The target was a DUF4296 domain-containing protein from Flavobacterium.

Target sequence: MKTIMSFLFVLVLSISSYAQEKNITPQNKLQADIKNGTVTLYVLSGIVSSATPADKGFLEKYNVKYHDFGCVIPENIDYYREYNLLVLQYLKKKFGTKWEKDVRKNILGSKEWKTKK

Starting nanobody, numbered sequentially along the chain: QVQLQESGGGLVQAGGSLRLSCAASGRTSSIRIMGWFRKAPGKEREFVAAINLNDGSSYYADSVKGRFAFSRDNAKNTVYLQMNSLKPEDTAVYYCVAFVFEDDDGDSYDVYEYWGQGTQVTVSS

Predicted starting complex, target first:
Amino acid sequence: MKTIMSFLFVLVLSISSYAQEKNITPQNKLQADIKNGTVTLYVLSGIVSSATPADKGFLEKYNVKYHDFGCVIPENIDYYREYNLLVLQYLKKKFGTKWEKDVRKNILGSKEWKTKK
Amino acid sequence: QVQLQESGGGLVQAGGSLRLSCAASGRTSSIRIMGWFRKAPGKEREFVAAINLNDGSSYYADSVKGRFAFSRDNAKNTVYLQMNSLKPEDTAVYYCVAFVFEDDDGDSYDVYEYWGQGTQVTVSS
Repeated sequence: MKTIMSFLFVLVLSISSYAQEKNITPQNKLQADIKNGTVTLYVLSGIVSSATPADKGFLEKYNVKYHDFGCVIPENIDYYREYNLLVLQYLKKKFGTKWEKDVRKNILGSKEWKTKK
Repeated sequence: QVQLQESGGGLVQAGGSLRLSCAASGRTSSIRIMGWFRKAPGKEREFVAAINLNDGSSYYADSVKGRFAFSRDNAKNTVYLQMNSLKPEDTAVYYCVAFVFEDDDGDSYDVYEYWGQGTQVTVSS
């Protein structure tokens, strides 16, 4: 019966080492967001509000929401560019290319996506 | 490209004021947002303030709200940060940043960051 206890102890340690709030990688964030149904595309629009009715349709079709920083520049903008690119790869794998006509043009990393694919 | 030149830093006693300026040159018509970040020894770089150059709206970190204010002169390429009621905690290197939003053929947008060299602000107690 000691083998069962040892197995559970190792699993708990592994989970806690990835739960560090300060060092969540974009890859780990996406995995958690997929599990929780909270996948997000980040936008830096430079205006007070950028929410549109199309955001609701995108959420309904793909279960992906938007977060717009507006004029509040995030400390590490490249973190959100990397995360967004991973989200786009996830969308392509899950839904093919149909989502591309529906996605906002002004998400962080959109230029890099256009040149990489 | 965009080049930024900060000035106006220096040494000031607590409760004093300084006015930082940031002059932009190069492809300045593409700049939508200008802002300030600061870096103190042993701390991560933090957001201080930003201004939208198209409509003049501004946003401030909570730690400076009510004490710091943007202004700009008649030349649209220069912004100022008036820093009042300065505290020792405001001691840092202050960096100006310009955010350029590139509109490609209408299919995608991206944001490019251009940073100044920084200006030291020191607030003595």

All structures and effects on binding described here came from computational prediction, not from experiments.

## Mutant 1: p.Ala50Val

With p.Ala50Val in the nanobody's CDR2, predicted affinity fell. Ala50 had only grazed the target's Ile73, and with valine there the complex could not be modelled with confidence. The gap beside Ile73 may have been too narrow for a branched side chain. The starting sequence remained the working design.

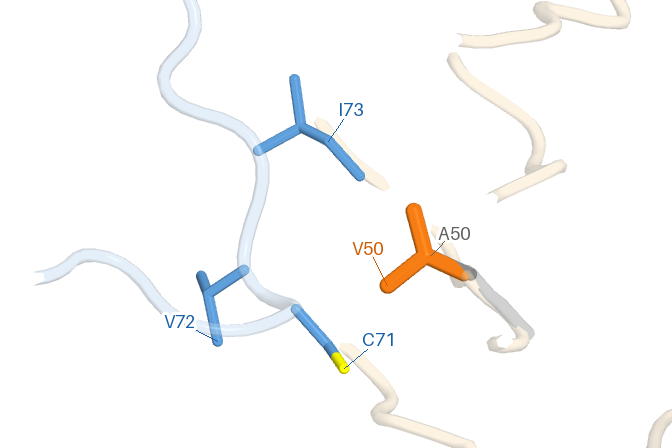
The p.Ala50Val mutant is laid onto the earlier pose near target Cys71, Val72 and Ile73, with the old side chain gray, the new one orange and target residues blue. Here and below, any dashes link polar atoms that lie close in one sampled model; a bond that most other predictions lack is treated as absent in the text.

## Mutant 2: p.Phe101Val

The CDR3 replacement p.Phe101Val was expected to reduce affinity. The ring of Phe101 had rested against Leu44 and Ser45 in a target loop, whereas the mutant had no reliable placement. Valine is also hydrophobic, but it probably lacked the reach and broad face needed to cover that loop.

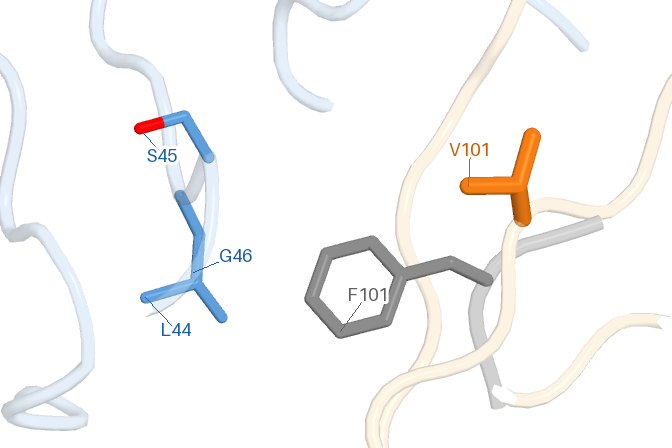
Replacement p.Phe101Val is shown with target Leu44, Ser45 and Gly46.

## Mutant 3: p.Asn52Tyr

Predicted affinity dropped with p.Asn52Tyr in CDR2. Asn52 had made a hydrogen bond to the backbone of target Gly46, and no dependable binding mode emerged for tyrosine. A short amide can sit close to an exposed backbone, where a large ring would plausibly be crowded. Asparagine stayed.

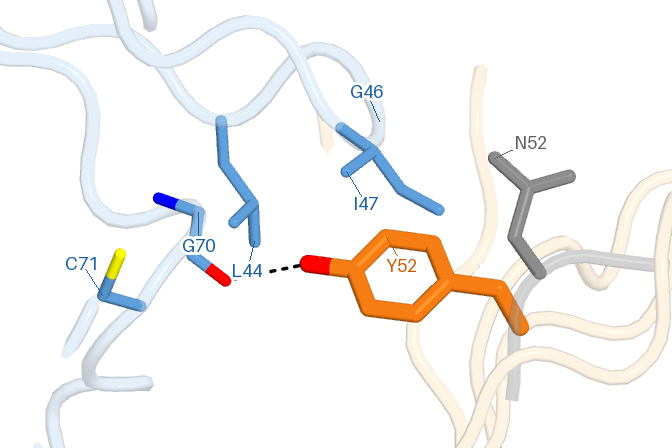
Replacement p.Asn52Tyr appears beside target Leu44, Gly46, Ile47, Gly70 and Cys71.

## Mutant 4: p.Phe99Ile

The replacement p.Phe99Ile, in CDR3, was expected to enhance affinity. Phe99 had touched the target's Leu44 and Ile73, while isoleucine kept only Ile73. Elsewhere, nanobody Phe37 gained contact with target Glu75, Phe47 with Val72, and Ser108 with Lys111. On the other hand, nanobody Phe101 left Leu44, and Glu113 lost its salt bridge to target Arg81.

The smaller hydrophobic side chain may have let the neighboring framework settle closer to the target. This mutant became the working design.

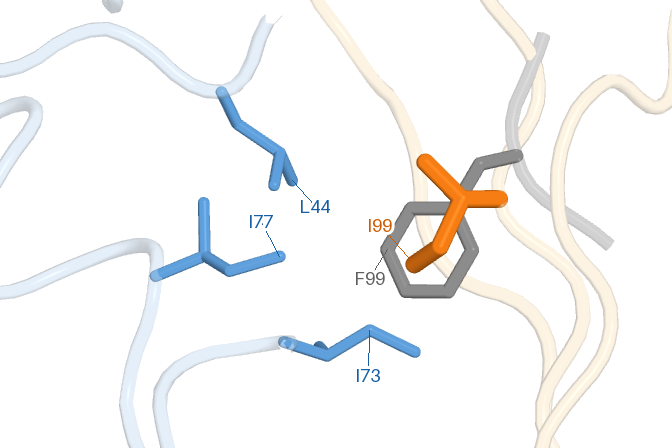
Replacement p.Phe99Ile is drawn with target Leu44, Ile73 and Ile77.

## Mutant 5: p.Asn52Tyr

On the Ile99 background, p.Asn52Tyr brought a large fall in predicted affinity. Asn52 had been lying against target Cys71 as well as bonding to the Gly46 backbone, and tyrosine again left the placement uncertain. The repeat supported the idea that this spot had little room for a ring.

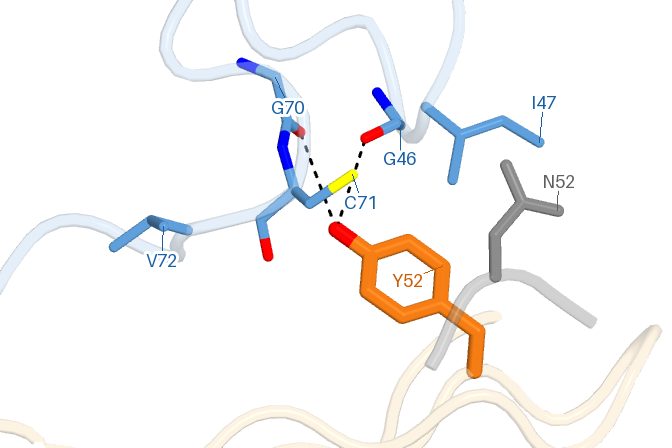
Replacement p.Asn52Tyr is seen among target Gly46, Ile47, Gly70, Cys71 and Val72.

## Mutant 6: p.Ile33Phe/p.Glu113Tyr

Together, p.Ile33Phe/p.Glu113Tyr lowered predicted affinity. In CDR1, Ile33 had contacted target Gly46, Cys71 and Ile73, of which phenylalanine retained only Gly46. In CDR3, Tyr113 kept the glutamate's contact with target Ile77, added Ile73 and removed a negative charge near Asp78. Nanobody Arg45 reached target Glu75, but Phe47 lost Val72.

The changes at 113 looked favorable, so a poor fit at 33 was a possible cause, although the effects could not be separated. Neither replacement was kept.

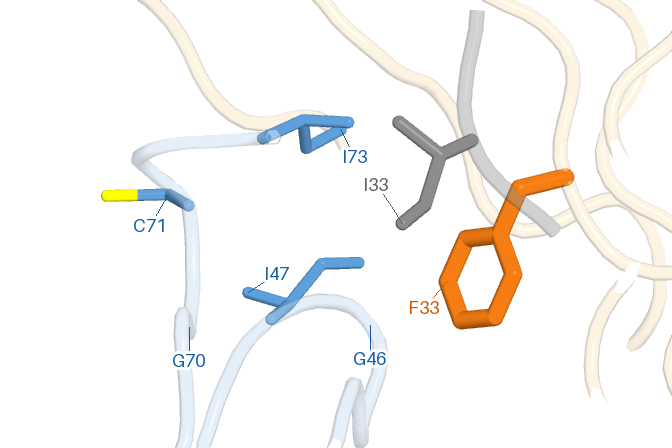
The p.Ile33Phe replacement is shown with target Gly46, Ile47, Gly70, Cys71 and Ile73.

## Mutant 7: p.Ile33Leu/p.Tyr109Lys

Predicted affinity rose with p.Ile33Leu/p.Tyr109Lys. Leu33 kept target Cys71 and Ile73 and exchanged Gly46 for the more hydrophobic Leu44. In CDR3, Tyr109 had leaned on target Asn106 and shared a backbone hydrogen bond with Lys111, whereas lysine merely brushed Lys105 and Asn106.

The nanobody also shifted on the target. Its Phe37 moved from Glu75 to Ile77, and its Arg45 formed a salt bridge with Asp78 while approaching the like-charged Arg81. Its Phe47 lost Val72, and its Asn52 lost the bond to Gly46. Leucine, branching farther from the backbone, may have suited the hydrophobic patch better, but neither replacement could be credited alone. Both entered the working design.

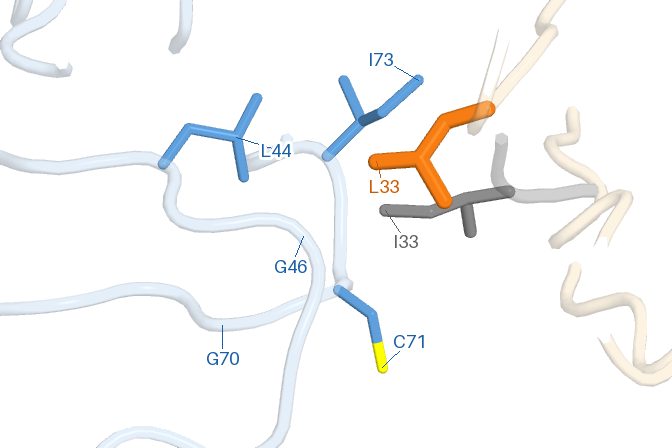
The p.Ile33Leu replacement is drawn with target Leu44, Gly46, Gly70, Cys71 and Ile73.

## Mutant 8: p.Leu33Val

Shortening the new leucine through p.Leu33Val was expected to reduce affinity greatly. Leu33 had spanned target Leu44, Cys71 and Ile73, and the valine mutant could not be positioned reliably. Valine was probably too short to bridge those target loops, so leucine remained.

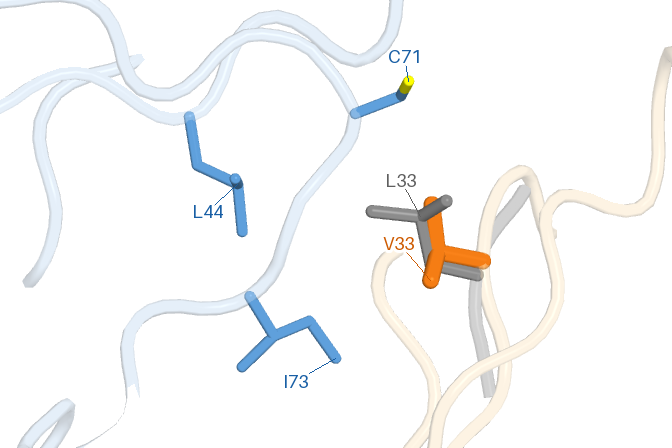
Replacement p.Leu33Val appears with target Leu44, Cys71 and Ile73.

## Mutant 9: p.Ala50Leu

A steep fall in predicted affinity followed p.Ala50Leu. By then Ala50 sat directly against target Ile73, and leucine yielded no trustworthy arrangement of the complex. As with valine earlier, the likely explanation was crowding in a space that a methyl group already filled.

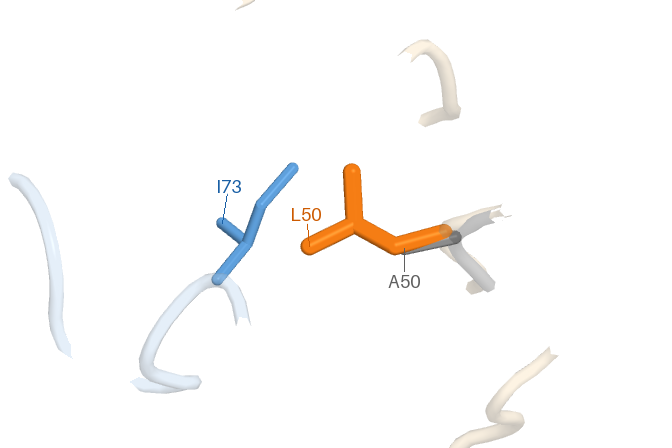
The p.Ala50Leu mutant is laid onto the earlier pose beside target Ile73.

## Mutant 10: p.Asp110Gly

The CDR3 replacement p.Asp110Gly raised predicted affinity. Asp110 had contacted target Lys105 and formed a salt bridge with Lys114, while glycine only skimmed Lys105, Asn106 and Ser110. Nanobody Asp103 took over the pairing with Lys114, and Val111 gained contact with target Ile107 and Leu108.

Glycine's small size and flexibility may have allowed its neighbor to nestle into this hydrophobic stretch. Gly110 was carried into the working design.

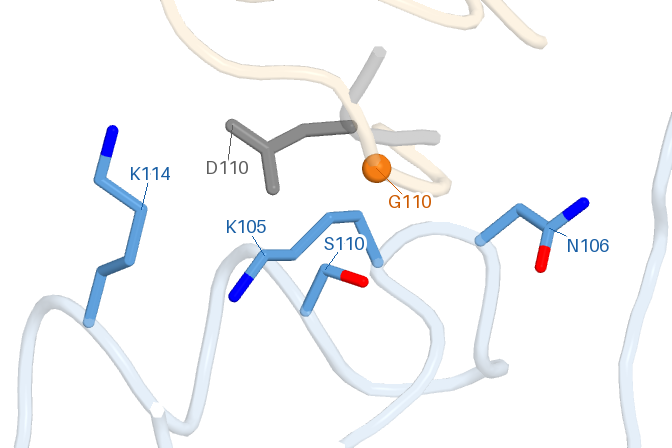
Replacement p.Asp110Gly is shown with target Lys105, Asn106, Ser110 and Lys114.

## Mutant 11: p.Leu33Ile/p.Gly110Ser

The pair p.Leu33Ile/p.Gly110Ser was expected to reduce affinity. Ile33 held target Cys71 and Ile73 but lost Leu44, and Ser110, like glycine, made only glancing contact, here with Lys105 and Lys114. Nanobody Asp104 replaced Asp103 as the partner of target Lys114, and Ser108 met Lys105. However, nanobody Val111 lost Leu108, and Glu113 lost a hydrogen bond with target Lys111 involving the backbone.

Looser hydrophobic packing at either site could have been responsible. The working design did not change.

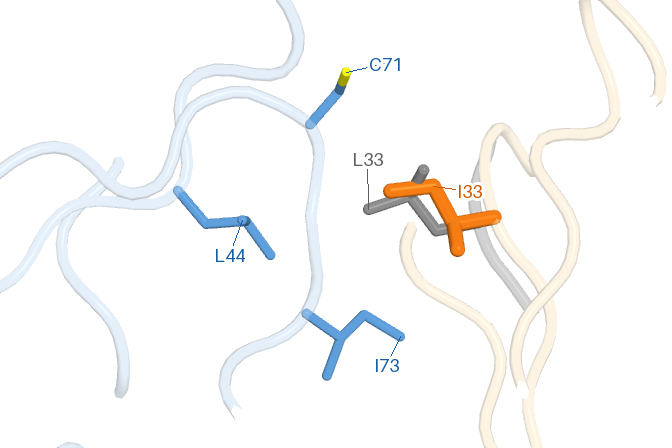
The p.Leu33Ile replacement is seen with target Leu44, Cys71 and Ile73.

## Mutant 12: p.Tyr59Glu/p.Glu113Val

Predicted affinity fell sharply with p.Tyr59Glu/p.Glu113Val. In CDR2, Tyr59 had lain against target Val72 and hydrogen-bonded to the Ile73 backbone. Glu113 had touched target Ile77, paired with Arg81 once more and made the bond to Lys111. The mutant gave no credible binding mode.

Glutamate at 59 put a charge beside a hydrophobic residue, while valine at 113 could not form a salt bridge. Either might have explained the loss, and both were dropped.

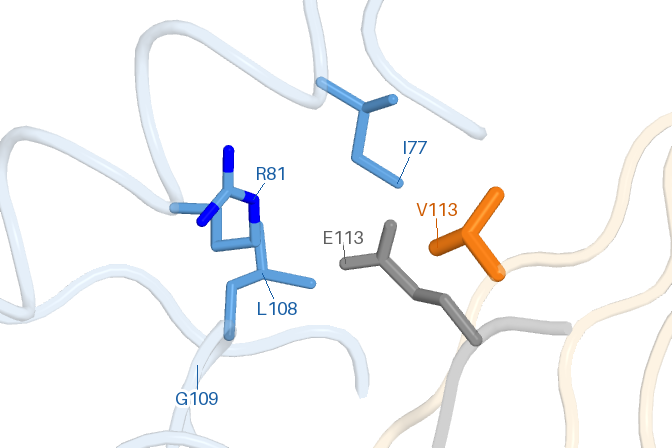
The p.Glu113Val replacement is drawn with target Ile77, Arg81, Leu108 and Gly109.

## Mutant 13: p.Phe101Val

In the current working design, p.Phe101Val was expected to reduce affinity substantially. Phe101 now covered target Leu44, Ser45 and Gly46, and valine again left the complex poorly defined. The gains made elsewhere had apparently not made the ring dispensable.

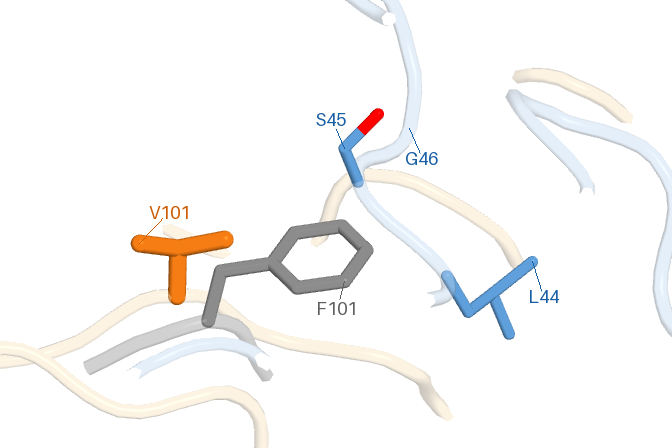
Replacement p.Phe101Val appears next to target Leu44, Ser45 and Gly46.

## Mutant 14: p.Phe101Ser

With p.Phe101Ser, predicted affinity also fell a long way. No convincing placement replaced the one in which the ring covered target Leu44 through Gly46. Since both a small polar residue and a small hydrophobic one fared poorly, the loop seemed to need a large covering surface. Phe101 was retained.

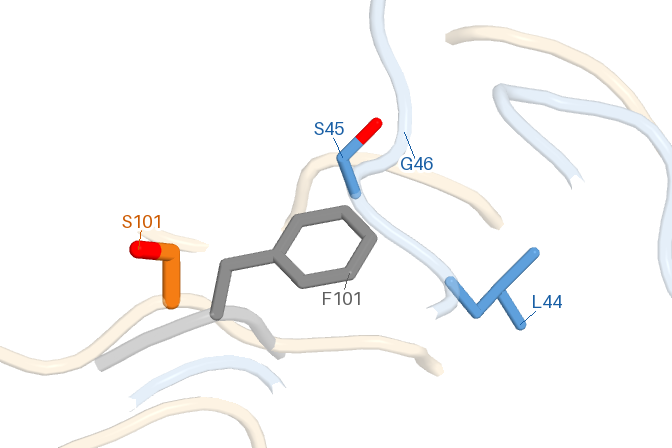
Replacement p.Phe101Ser is shown beside target Leu44, Ser45 and Gly46.

## Mutant 15: p.Tyr114Phe

The CDR3 replacement p.Tyr114Phe left predicted affinity essentially unchanged. Both rings made only marginal contact with target Lys111, suggesting that the hydroxyl contributed little. Nanobody Leu33 lost target Leu44 and Asp103 lost its salt bridge to Lys114 without an evident penalty, a caution against reading too much into any single modelled contact. Tyrosine stayed.

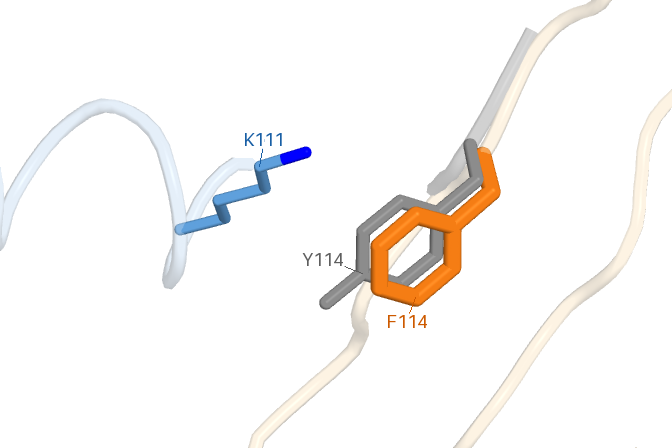
Replacement p.Tyr114Phe is drawn with target Lys111.

## Mutant 16: p.Ser108Gly/p.Gly110Asp

The CDR3 combination p.Ser108Gly/p.Gly110Asp caused a large drop in predicted affinity. Position 108 stayed peripheral, grazing target Lys114 as serine and Lys105 as glycine. Asp110 regained its salt bridge to Lys114, while nanobody Asp103 lost that pairing, Val111 lost target Leu108, and Glu113 lost its bond to Lys111.

This largely undid the contacts gained in mutant 10, pointing toward Asp110, though Gly108 might have contributed. Neither was adopted.

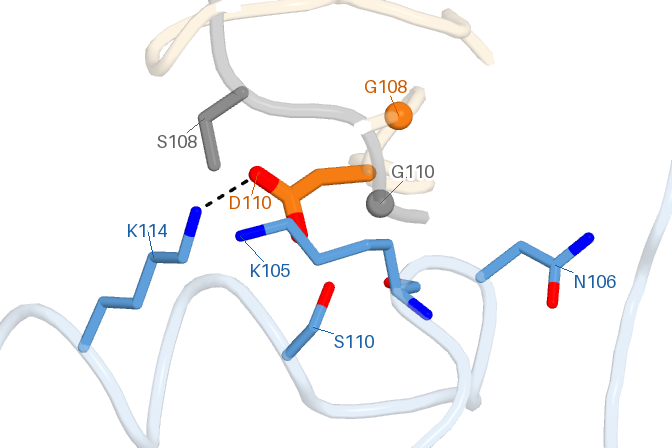
Replacements p.Ser108Gly/p.Gly110Asp are shown with target Lys105, Asn106, Ser110 and Lys114.

## The resulting design

The best design was mutant 10, carrying p.Ile33Leu/p.Phe99Ile/p.Tyr109Lys/p.Asp110Gly. Its predicted affinity was far above that of the starting nanobody, and its interface was modelled with moderate confidence.

Final sequence: QVQLQESGGGLVQAGGSLRLSCAASGRTSSIRLMGWFRKAPGKEREFVAAINLNDGSSYYADSVKGRFAFSRDNAKNTVYLQMNSLKPEDTAVYYCVAIVFEDDDGDSKGVYEYWGQGTQVTVSS

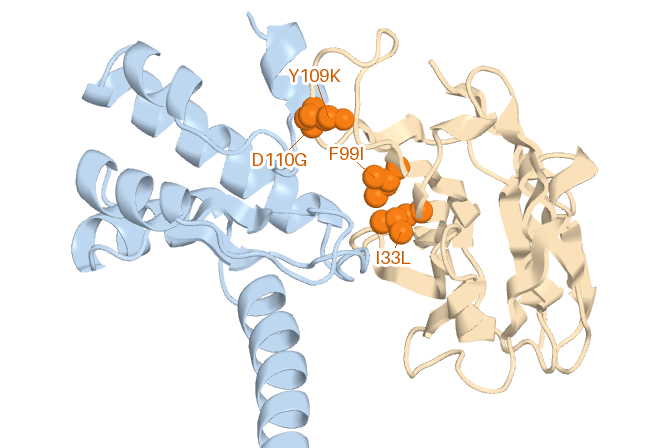
The whole final complex is shown with the target pale blue, the nanobody pale orange and the side chains that differ from the start as orange spheres.

The predictions favored a closely fitted hydrophobic surface around the target's Leu44 and Ile73. On the nanobody, that meant medium-sized aliphatic residues at 33 and 99, a small alanine at 50, and a broad ring at 101 over the target's Leu44 to Gly46. Nanobody Tyr59 and the framework residues Phe37, Phe47 and Trp115 extended this surface along the target's Val72 to Ile77, though none was tested alone.

In CDR3, the predictions favored glycine at 110, with Val111 against the target's Leu44, Ile107 and Leu108. Complementary charges bordered the interface, with nanobody Arg45 facing Asp78, Glu113 facing Arg81 and Asp103 facing Lys114, but the last of these appeared dispensable.

The changes to avoid, according to the predictions, were larger side chains at nanobody position 50, tyrosine at 52, valine at 33, small residues at 101, and altering Tyr59 and Glu113 together to glutamate and valine. Aspartate at 110 was disfavored despite its salt bridge, suggesting that a snug fit mattered more to this target than any one charge pair.